Scientist: What surface does the binder cover? The target is an ACB domain-containing protein: MSQEFNKAAEDVKNLNTTPSDNDLLELYSLYKQATVGDCNTDKPGFLDFKGKAKWEAWNNRKGMSQSDAEAAYVAKAHALVAAVGLKA

The starting binder is this nanobody: QVQLVESGGGLVQPGGSLRLSCAASGFTFSDHWMNWVRQPPGKGLEWVSGISLDSSLITYADSVEGRFTIIRDNDKKMVYLQMTSLKTEDTAVYYCAREKGGLDDEDEDDLDVEGQGTQVTVSS

Predicted complex (target, then binder):
Amino acid sequence: MSQEFNKAAEDVKNLNTTPSDNDLLELYSLYKQATVGDCNTDKPGFLDFKGKAKWEAWNNRKGMSQSDAEAAYVAKAHALVAAVGLKA
Amino acid sequence: QVQLVESGGGLVQPGGSLRLSCAASGFTFSDHWMNWVRQPPGKGLEWVSGISLDSSLITYADSVEGRFTIIRDNDKKMVYLQMTSLKTEDTAVYYCAREKGGLDDEDEDDLDVEGQGTQVTVSS
């Protein structure tokens, strides 16, 4: 993964404000698509609400290249940093 | 110490309504997705509803969709379950449960059922 991607992943952990659930799922899905590629796990069981949401977000990225996912992740992270800033 | 204290249960006739409350303490409430689960007589736990951190993602079991509403209040550290059009099949002990871990934690997706629950009995 690029230096930009690794920095973006670190930055999103240090945002001044916790991102929305939709922003967090977008970041998660792009991270998985960039690092793993297409969703390769089975849909989680009925009792796993959070896991199901994470899986669906990742699975919906199917077909997106790892390089495109990397670029989209970096762009999303940059937008969040611009909006709320980083912790000191 | 993590505490989840359910209340608001009772005896109600079919078609009636109840509002369950869950008071949370001992953890950073706003960092956890929250759920209601229930245990019908003689059965295992059954998932009822879940709500994300900012309430933007809410889901229900098919059996309760359209009748139950989950609400969270992060300032008061409360989760509610508004139940309407109750059926005898809704009779159960109801528990609130937190999701362990955050969205970035692959290994901690288990539900944490800590409280004693609140009994809901729907009977004519």

Colleague: It covers a patch of helices and an adjoining loop. There the target offers hydrophobic Leu24, Leu25, Leu47 and Phe49, acidic Asp21 and Asp48, and basic Lys50 and Lys54. Numbering runs sequentially along each chain, not by an antibody scheme. All structures and outcomes here are computed, not measured.

Scientist: The first candidate carries the binder swaps Leu103Val + Asp110Gly. Leu103 rests against target Leu24, Leu25, Lys50 and Lys54, while Asp110 has no consistent partner. What happens?

Colleague: Predicted affinity increases, so this becomes the parent, the design that further swaps build on. Val103 keeps both target leucines, adds Tyr28 and makes a backbone hydrogen bond to Lys54. Gly110 grazes target Asp48. Valine may fit better, or removing an acid near Asp48 may help; the pair leaves that open.

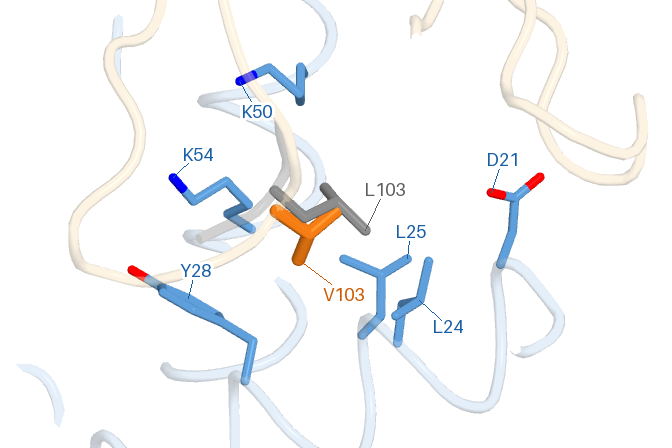
Leu103Val, with the old side chain gray, the new one orange and target residues, including Leu24, Leu25, Tyr28 and Lys54, blue. Here and below, any dashes link polar atoms that lie close in one sampled model; a bond that most other predictions lack is treated as absent in the text.

Scientist: What about Glu99Trp? The glutamate lies against target Lys50, close to the like charge of Asp48.

Colleague: It is predicted to destabilize the complex greatly, and no reliable pose emerges. The bulky indole may not fit, or the acid may matter beside that lysine.

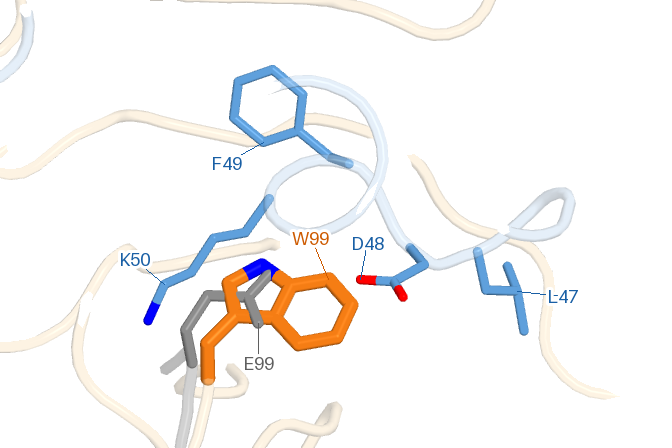
Glu99Trp beside target Leu47, Asp48, Phe49 and Lys50.

Scientist: Binder Gly101 hydrogen-bonds to target Lys50 through its backbone. How does Gly101Leu fare?

Colleague: It comes out behind in the prediction. Leucine reaches target Leu24, Leu25, Lys50 and Lys54, but binder positions 101 and 102 both lose their backbone bonds to Lys50. The added packing probably does not repay the disturbance to the loop.

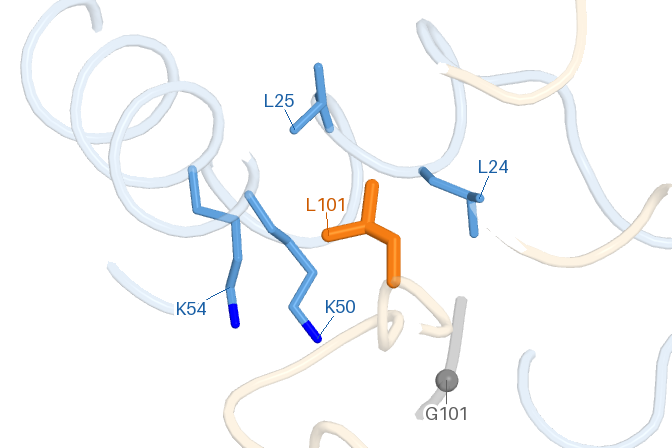
Gly101Leu among target Leu24, Leu25, Lys50 and Lys54, with the parent overlaid on the new pose.

Scientist: And Trp33Tyr + Leu53Lys? Trp33 covers target Phe49, Lys50 and Ala53, and binder Leu53 touches target Asp21 and bonds to it through the backbone.

Colleague: Predicted affinity is much lower, with no dependable placement of the binder. A smaller ring might cover the target's Phe49 less well, but either swap could be responsible.

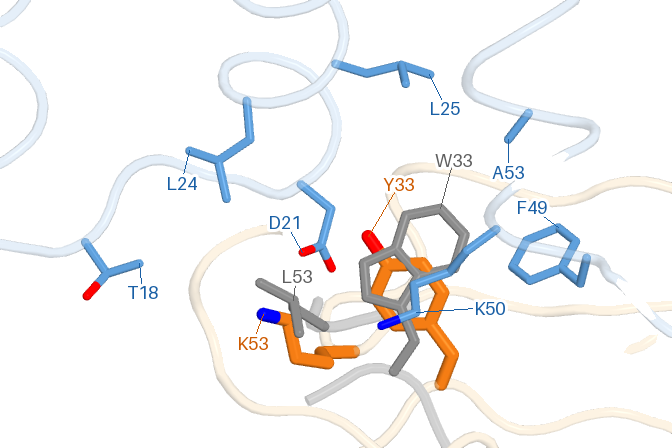
Trp33Tyr + Leu53Lys near target Asp21, Phe49, Lys50 and Ala53.

Scientist: Leu53Asn + Gly101Trp changes two residues whose backbones bond to target Asp21 and Lys50, respectively. What follows?

Colleague: This is a far poorer predicted binder, and its pose is uncertain. As with leucine, a large side chain at binder position 101 may distort the loop, though the asparagine could contribute.

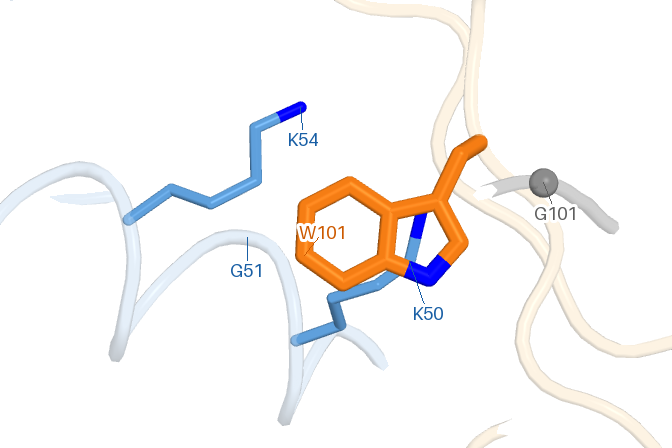
Gly101Trp overlaid on the parent's pose, beside target Lys50, Gly51 and Lys54.

Scientist: How about Gly50Arg + Gly101Arg? Binder Gly50 just brushes target Phe49, and Gly101 has that bond to target Lys50.

Colleague: Predicted affinity decreases sharply, leaving no trustworthy contacts to inspect. Two long, positive side chains may be hard to accommodate where glycines sit, especially near a target lysine.

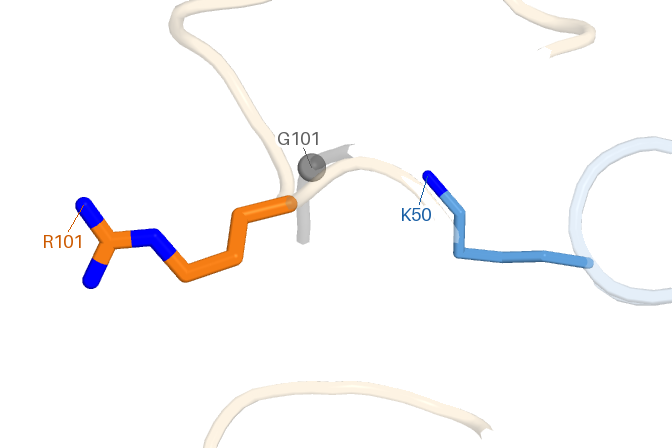
Gly101Arg overlaid on the parent's pose, next to target Lys50.

Scientist: Take Val103Trp + Asp107Trp. Val103 contacts target Leu24, Leu25, Tyr28 and Lys54, while Asp107 only skims that lysine.

Colleague: The pair is predicted to destabilize the complex. Trp103 keeps those neighbors but loses the backbone bond to target Lys54, and Trp107 finds no lasting partner. Binder Asp109 also loses its salt bridge to target Lys50. The extra bulk seems to cost polar contacts.

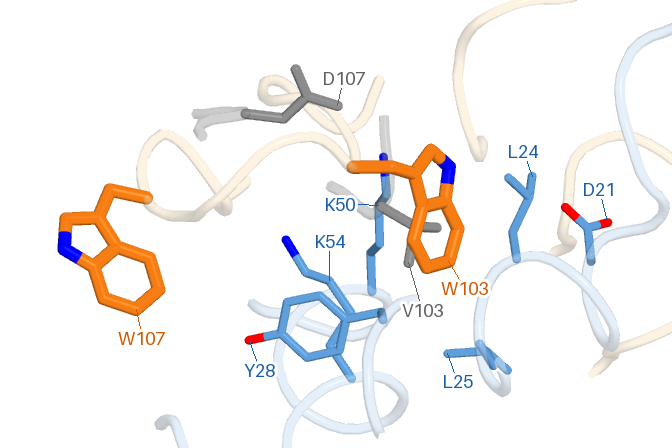
Val103Trp + Asp107Trp with target Leu24, Leu25, Tyr28, Lys50 and Lys54.

Scientist: What of Gly50Val + Asp54Arg? The glycine hardly meets target Phe49, and the aspartate hydrogen-bonds with target Asp21 despite their shared charge.

Colleague: The candidate falls far behind in the prediction and has no settled pose. Reversing the charge looks attractive, but arginine may disrupt those hydrogen bonds, or valine may crowd its surroundings.

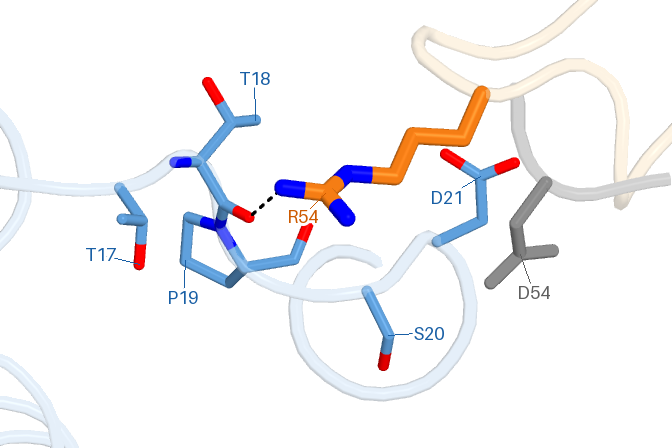
Asp54Arg beside the target stretch from Thr17 to Asp21.

Scientist: And Leu53Tyr + Leu57Phe? Leu53 sits on target Asp21, while Leu57 lightly touches target Leu25 and Phe49.

Colleague: Predicted affinity is far lower. Without a credible pose, contacts cannot explain why. All three replacements of binder Leu53 so far fare badly, though each comes with another swap.

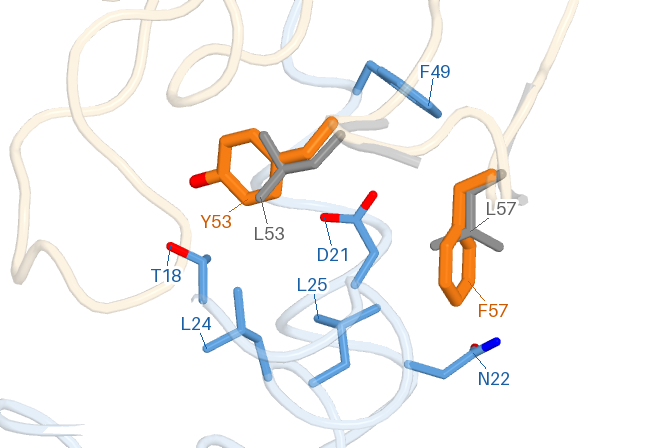
Leu53Tyr + Leu57Phe near target Asp21, Asn22, Leu25 and Phe49.

Scientist: Binder Leu111 makes only glancing contact with target Leu47. What does Leu111Ile do?

Colleague: It is predicted to stabilize the complex and is carried forward. Isoleucine's own contact stays marginal. However, binder Glu99 gains a hydrogen bond to the backbone of target Phe49, and binder Gly110 a backbone bond to target Asp48, while Val103 loses its bond to target Lys54. The benefit is probably indirect, with branching near the backbone adjusting the loop.

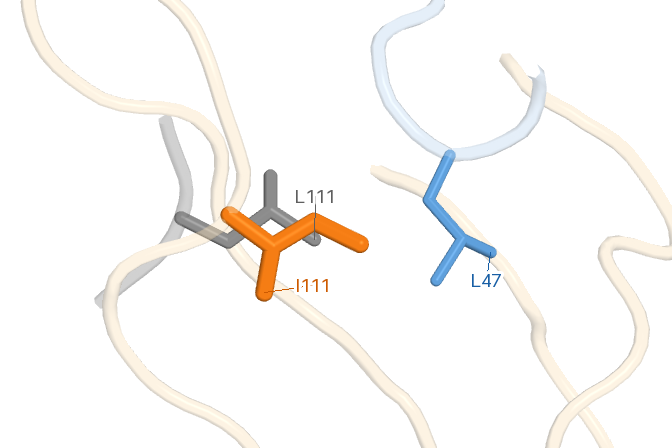
Leu111Ile beside target Leu47.

Scientist: Consider Asn35Ile + Asp104Leu. Asn35 grazes target Phe49, and the backbone of Asp104 bonds to target Lys54.

Colleague: That is a better predicted binder, and the new parent. Ile35 presses against target Phe49, while Leu104 nestles among target Val12, Lys13, Leu24, Leu27 and Tyr28. Binder Glu106 also gains contact with target Tyr31 and Lys32. Both swaps bring hydrophobic side chains to largely nonpolar surfaces, which plausibly explains the gain, though neither is tested alone.

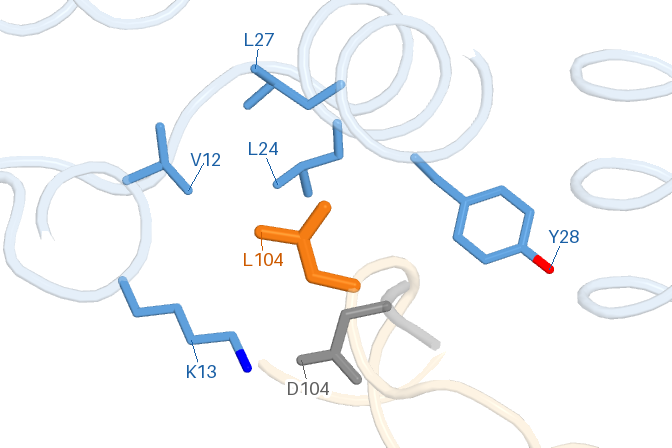
Asp104Leu among target Val12, Lys13, Leu24, Leu27 and Tyr28.

Scientist: What about Trp33Phe + Asp109Trp? Trp33 still covers target Phe49, Lys50 and Ala53, and Asp109 forms salt bridges with target Lys50 and Lys54.

Colleague: Predicted affinity decreases steeply. Phe33 no longer reaches target Ala53. Trp109 contacts target Leu47 and hydrogen-bonds to Asp48, but both salt bridges are gone. Reduced coverage and lost charge pairing may each contribute.

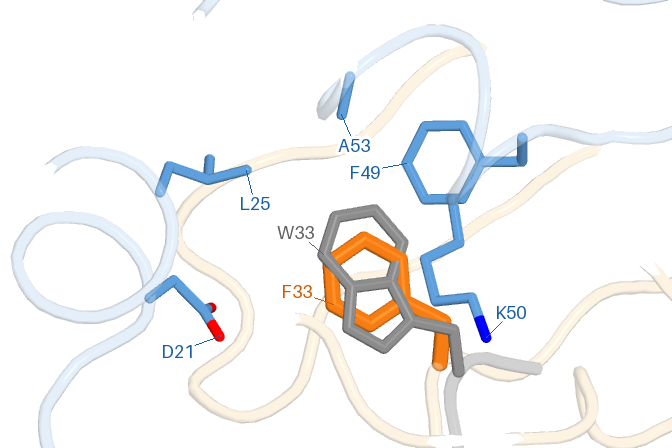
Trp33Phe facing target Phe49, Lys50 and Ala53.

Scientist: Trp33Met + Leu104Trp replaces that same tryptophan and the leucine lying between target Val12, Leu27 and their neighbors. How does it compare?

Colleague: It comes out far behind in the prediction, with no convincing arrangement of the complex. Methionine lacks the broad aromatic face, and tryptophan may be too large for the leucine's site.

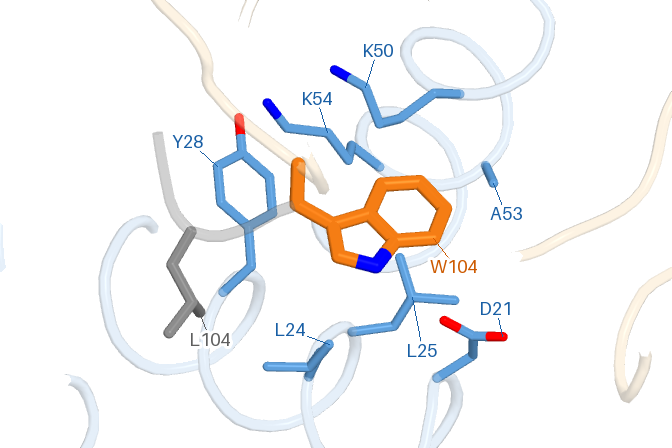
Leu104Trp overlaid on the parent's pose, near target Leu24, Leu25, Tyr28 and Lys54.

Scientist: And Trp33Tyr + Val103Tyr? Trp33 has the same three partners, and Val103 now touches target Leu24, Leu25, Tyr28 and Lys50, with its bond to Lys54 restored.

Colleague: Together they are predicted to destabilize the complex severely. Tyr33 misses target Ala53, and neither Tyr103 nor binder Leu104 holds on to target Tyr28. As with tryptophan, a large ring at position 103 may unsettle the loop, although the change at 33 could matter as much.

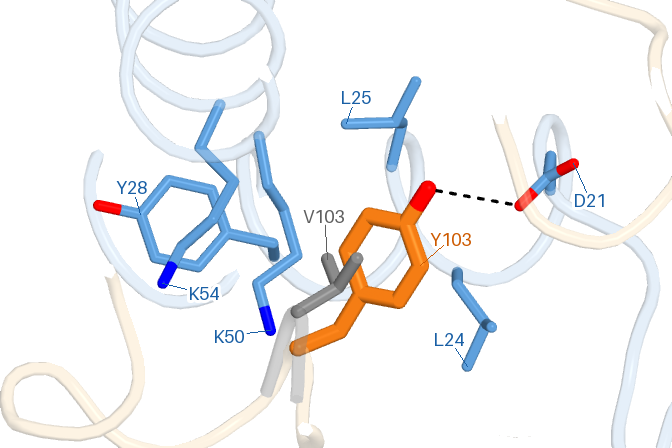
Val103Tyr with target Leu24, Leu25, Tyr28, Lys50 and Lys54.

Scientist: Next is Glu99Met + Leu104Ile. Glu99 hydrogen-bonds to the backbone of target Phe49 and Lys50, and Leu104 occupies its site by target Val12 and Leu27.

Colleague: This is a much poorer predicted binder. Met99 merely rests on target Asp48, without those bonds. Ile104 loses target Val12, Lys13 and Leu27, and lies against Asp21, Leu24, Leu25, Tyr28 and Lys54. Shape may matter here as well as hydrophobicity, but the lost glutamate clouds that reading.

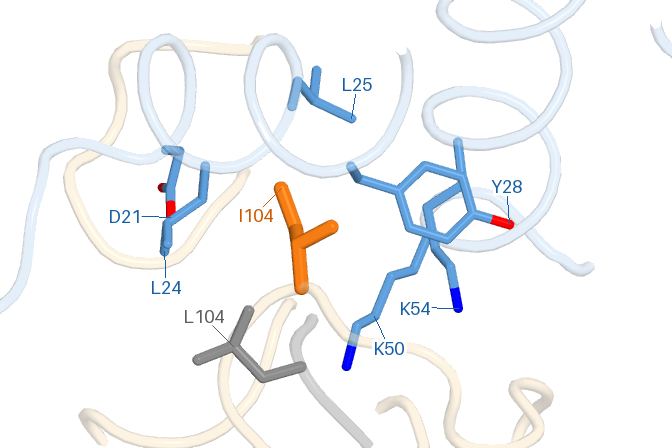
Leu104Ile near target Asp21, Leu24, Leu25 and Tyr28, with the parent overlaid on the new pose.

Scientist: What happens with Glu99Arg + Asp109Ser? Glu99 has those bonds to the target backbone, and Asp109 pairs with target Lys50 and Lys54.

Colleague: Predicted affinity is much lower, and the binder shifts position. Arg99 lies on target Phe49, Ser109 has no stable contact, and binder Ser52 and Leu53 lose their hydrogen bonds to target Asp21. Removing two acids and adding a positive charge probably suits the target's lysines poorly.

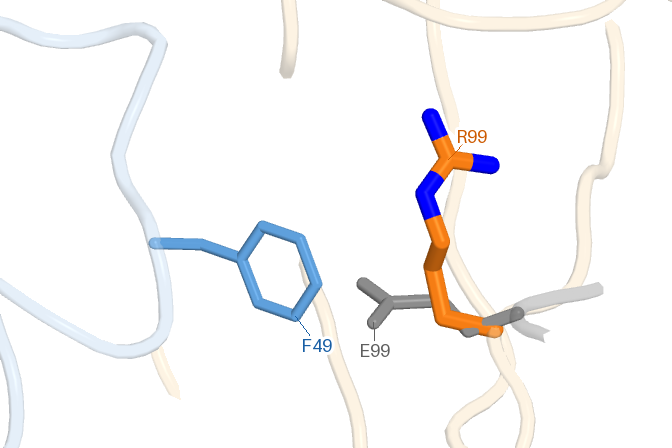
Glu99Arg beside target Phe49, with the parent overlaid on the new pose.

Scientist: And Ile51Leu + Glu99Asp? Ile51 scarcely touches target Phe49, while Glu99 engages both Phe49 and Lys50.

Colleague: Predicted affinity is essentially unchanged, so the parent stays. Leu51 remains peripheral, and Asp99 trades the hydrogen bonds to the target backbone for a salt bridge with Lys50. Set beside tryptophan, methionine and arginine, this suggests that negative charge matters more than length at binder position 99.

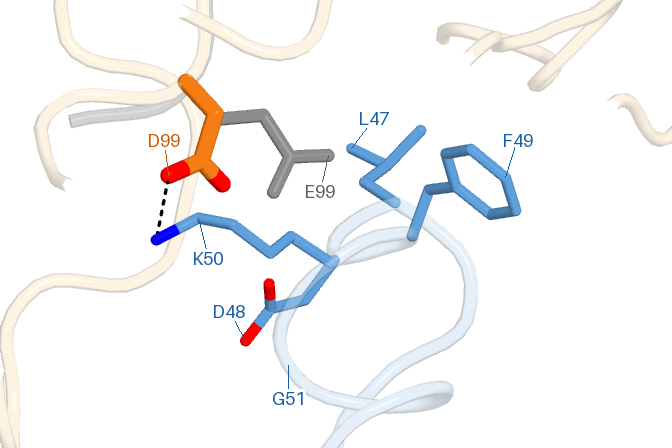
Glu99Asp beside the target stretch from Leu47 to Gly51.

Scientist: How about Ser56Ala + Leu104Gly? Ser56 brushes target Asp21 and Asn22, and Leu104 contacts target Val12, Lys13, Leu24, Leu27 and Tyr28.

Colleague: Predicted affinity decreases. Ala56 keeps the same faint contacts. Gly104 makes a backbone bond to target Lys54 but vacates the leucine's site, and binder Val103 loses target Leu25 and Tyr28. Lost hydrophobic packing is the likeliest cause, though the swaps are not separated.

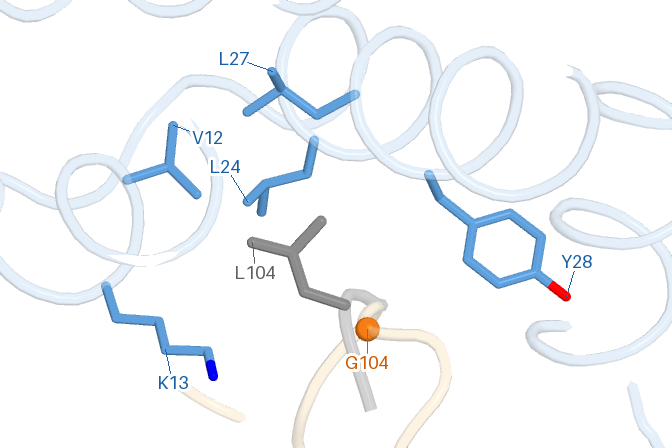
Leu104Gly with target Val12, Lys13, Leu24, Leu27 and Tyr28.

Scientist: Which candidate is best overall?

Colleague: The one carrying Asn35Ile + Leu103Val + Asp104Leu + Asp110Gly + Leu111Ile. Its predicted affinity is far higher than the starting binder's, and its interface is modelled with confidence. Its sequence is: QVQLVESGGGLVQPGGSLRLSCAASGFTFSDHWMIWVRQPPGKGLEWVSGISLDSSLITYADSVEGRFTIIRDNDKKMVYLQMTSLKTEDTAVYYCAREKGGVLDEDEDGIDVEGQGTQVTVSS

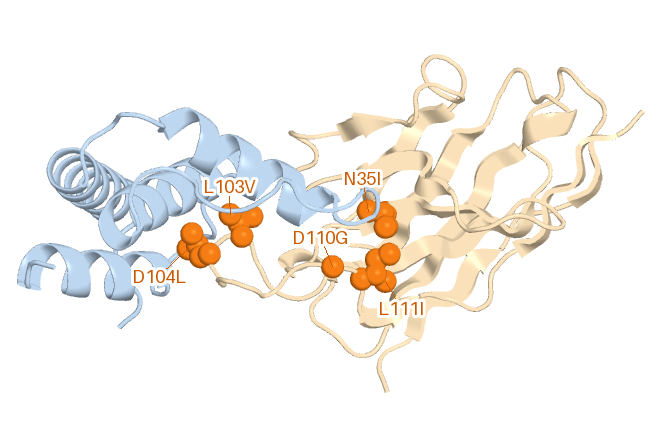
The whole final complex, with the target pale blue, the binder pale orange and side chains that differ from the start as orange spheres.

Scientist: So what does this target want from a binder?

Colleague: The predictions favor covering two hydrophobic areas. Binder Trp33, Ile35, Trp47 and Thr59 gather around target Phe49. Compact Val103 lies on target Leu24, Leu25 and Tyr28, while Leu104 extends toward target Val12 and Leu27.

They also favor acids at binder positions 99 and 109, by target Lys50 and Lys54, and hydrogen bonds from binder Ser52, Leu53 and Asp54 to target Asp21. The binder's Gly101, Gly110 and Ile111 seem to support the loop's shape.

The predictions argue against bulk at binder position 101. With less certainty, because the swaps come in pairs, they also disfavor replacing Trp33 or Leu53, enlarging Gly50, and putting large rings at 103 or 104.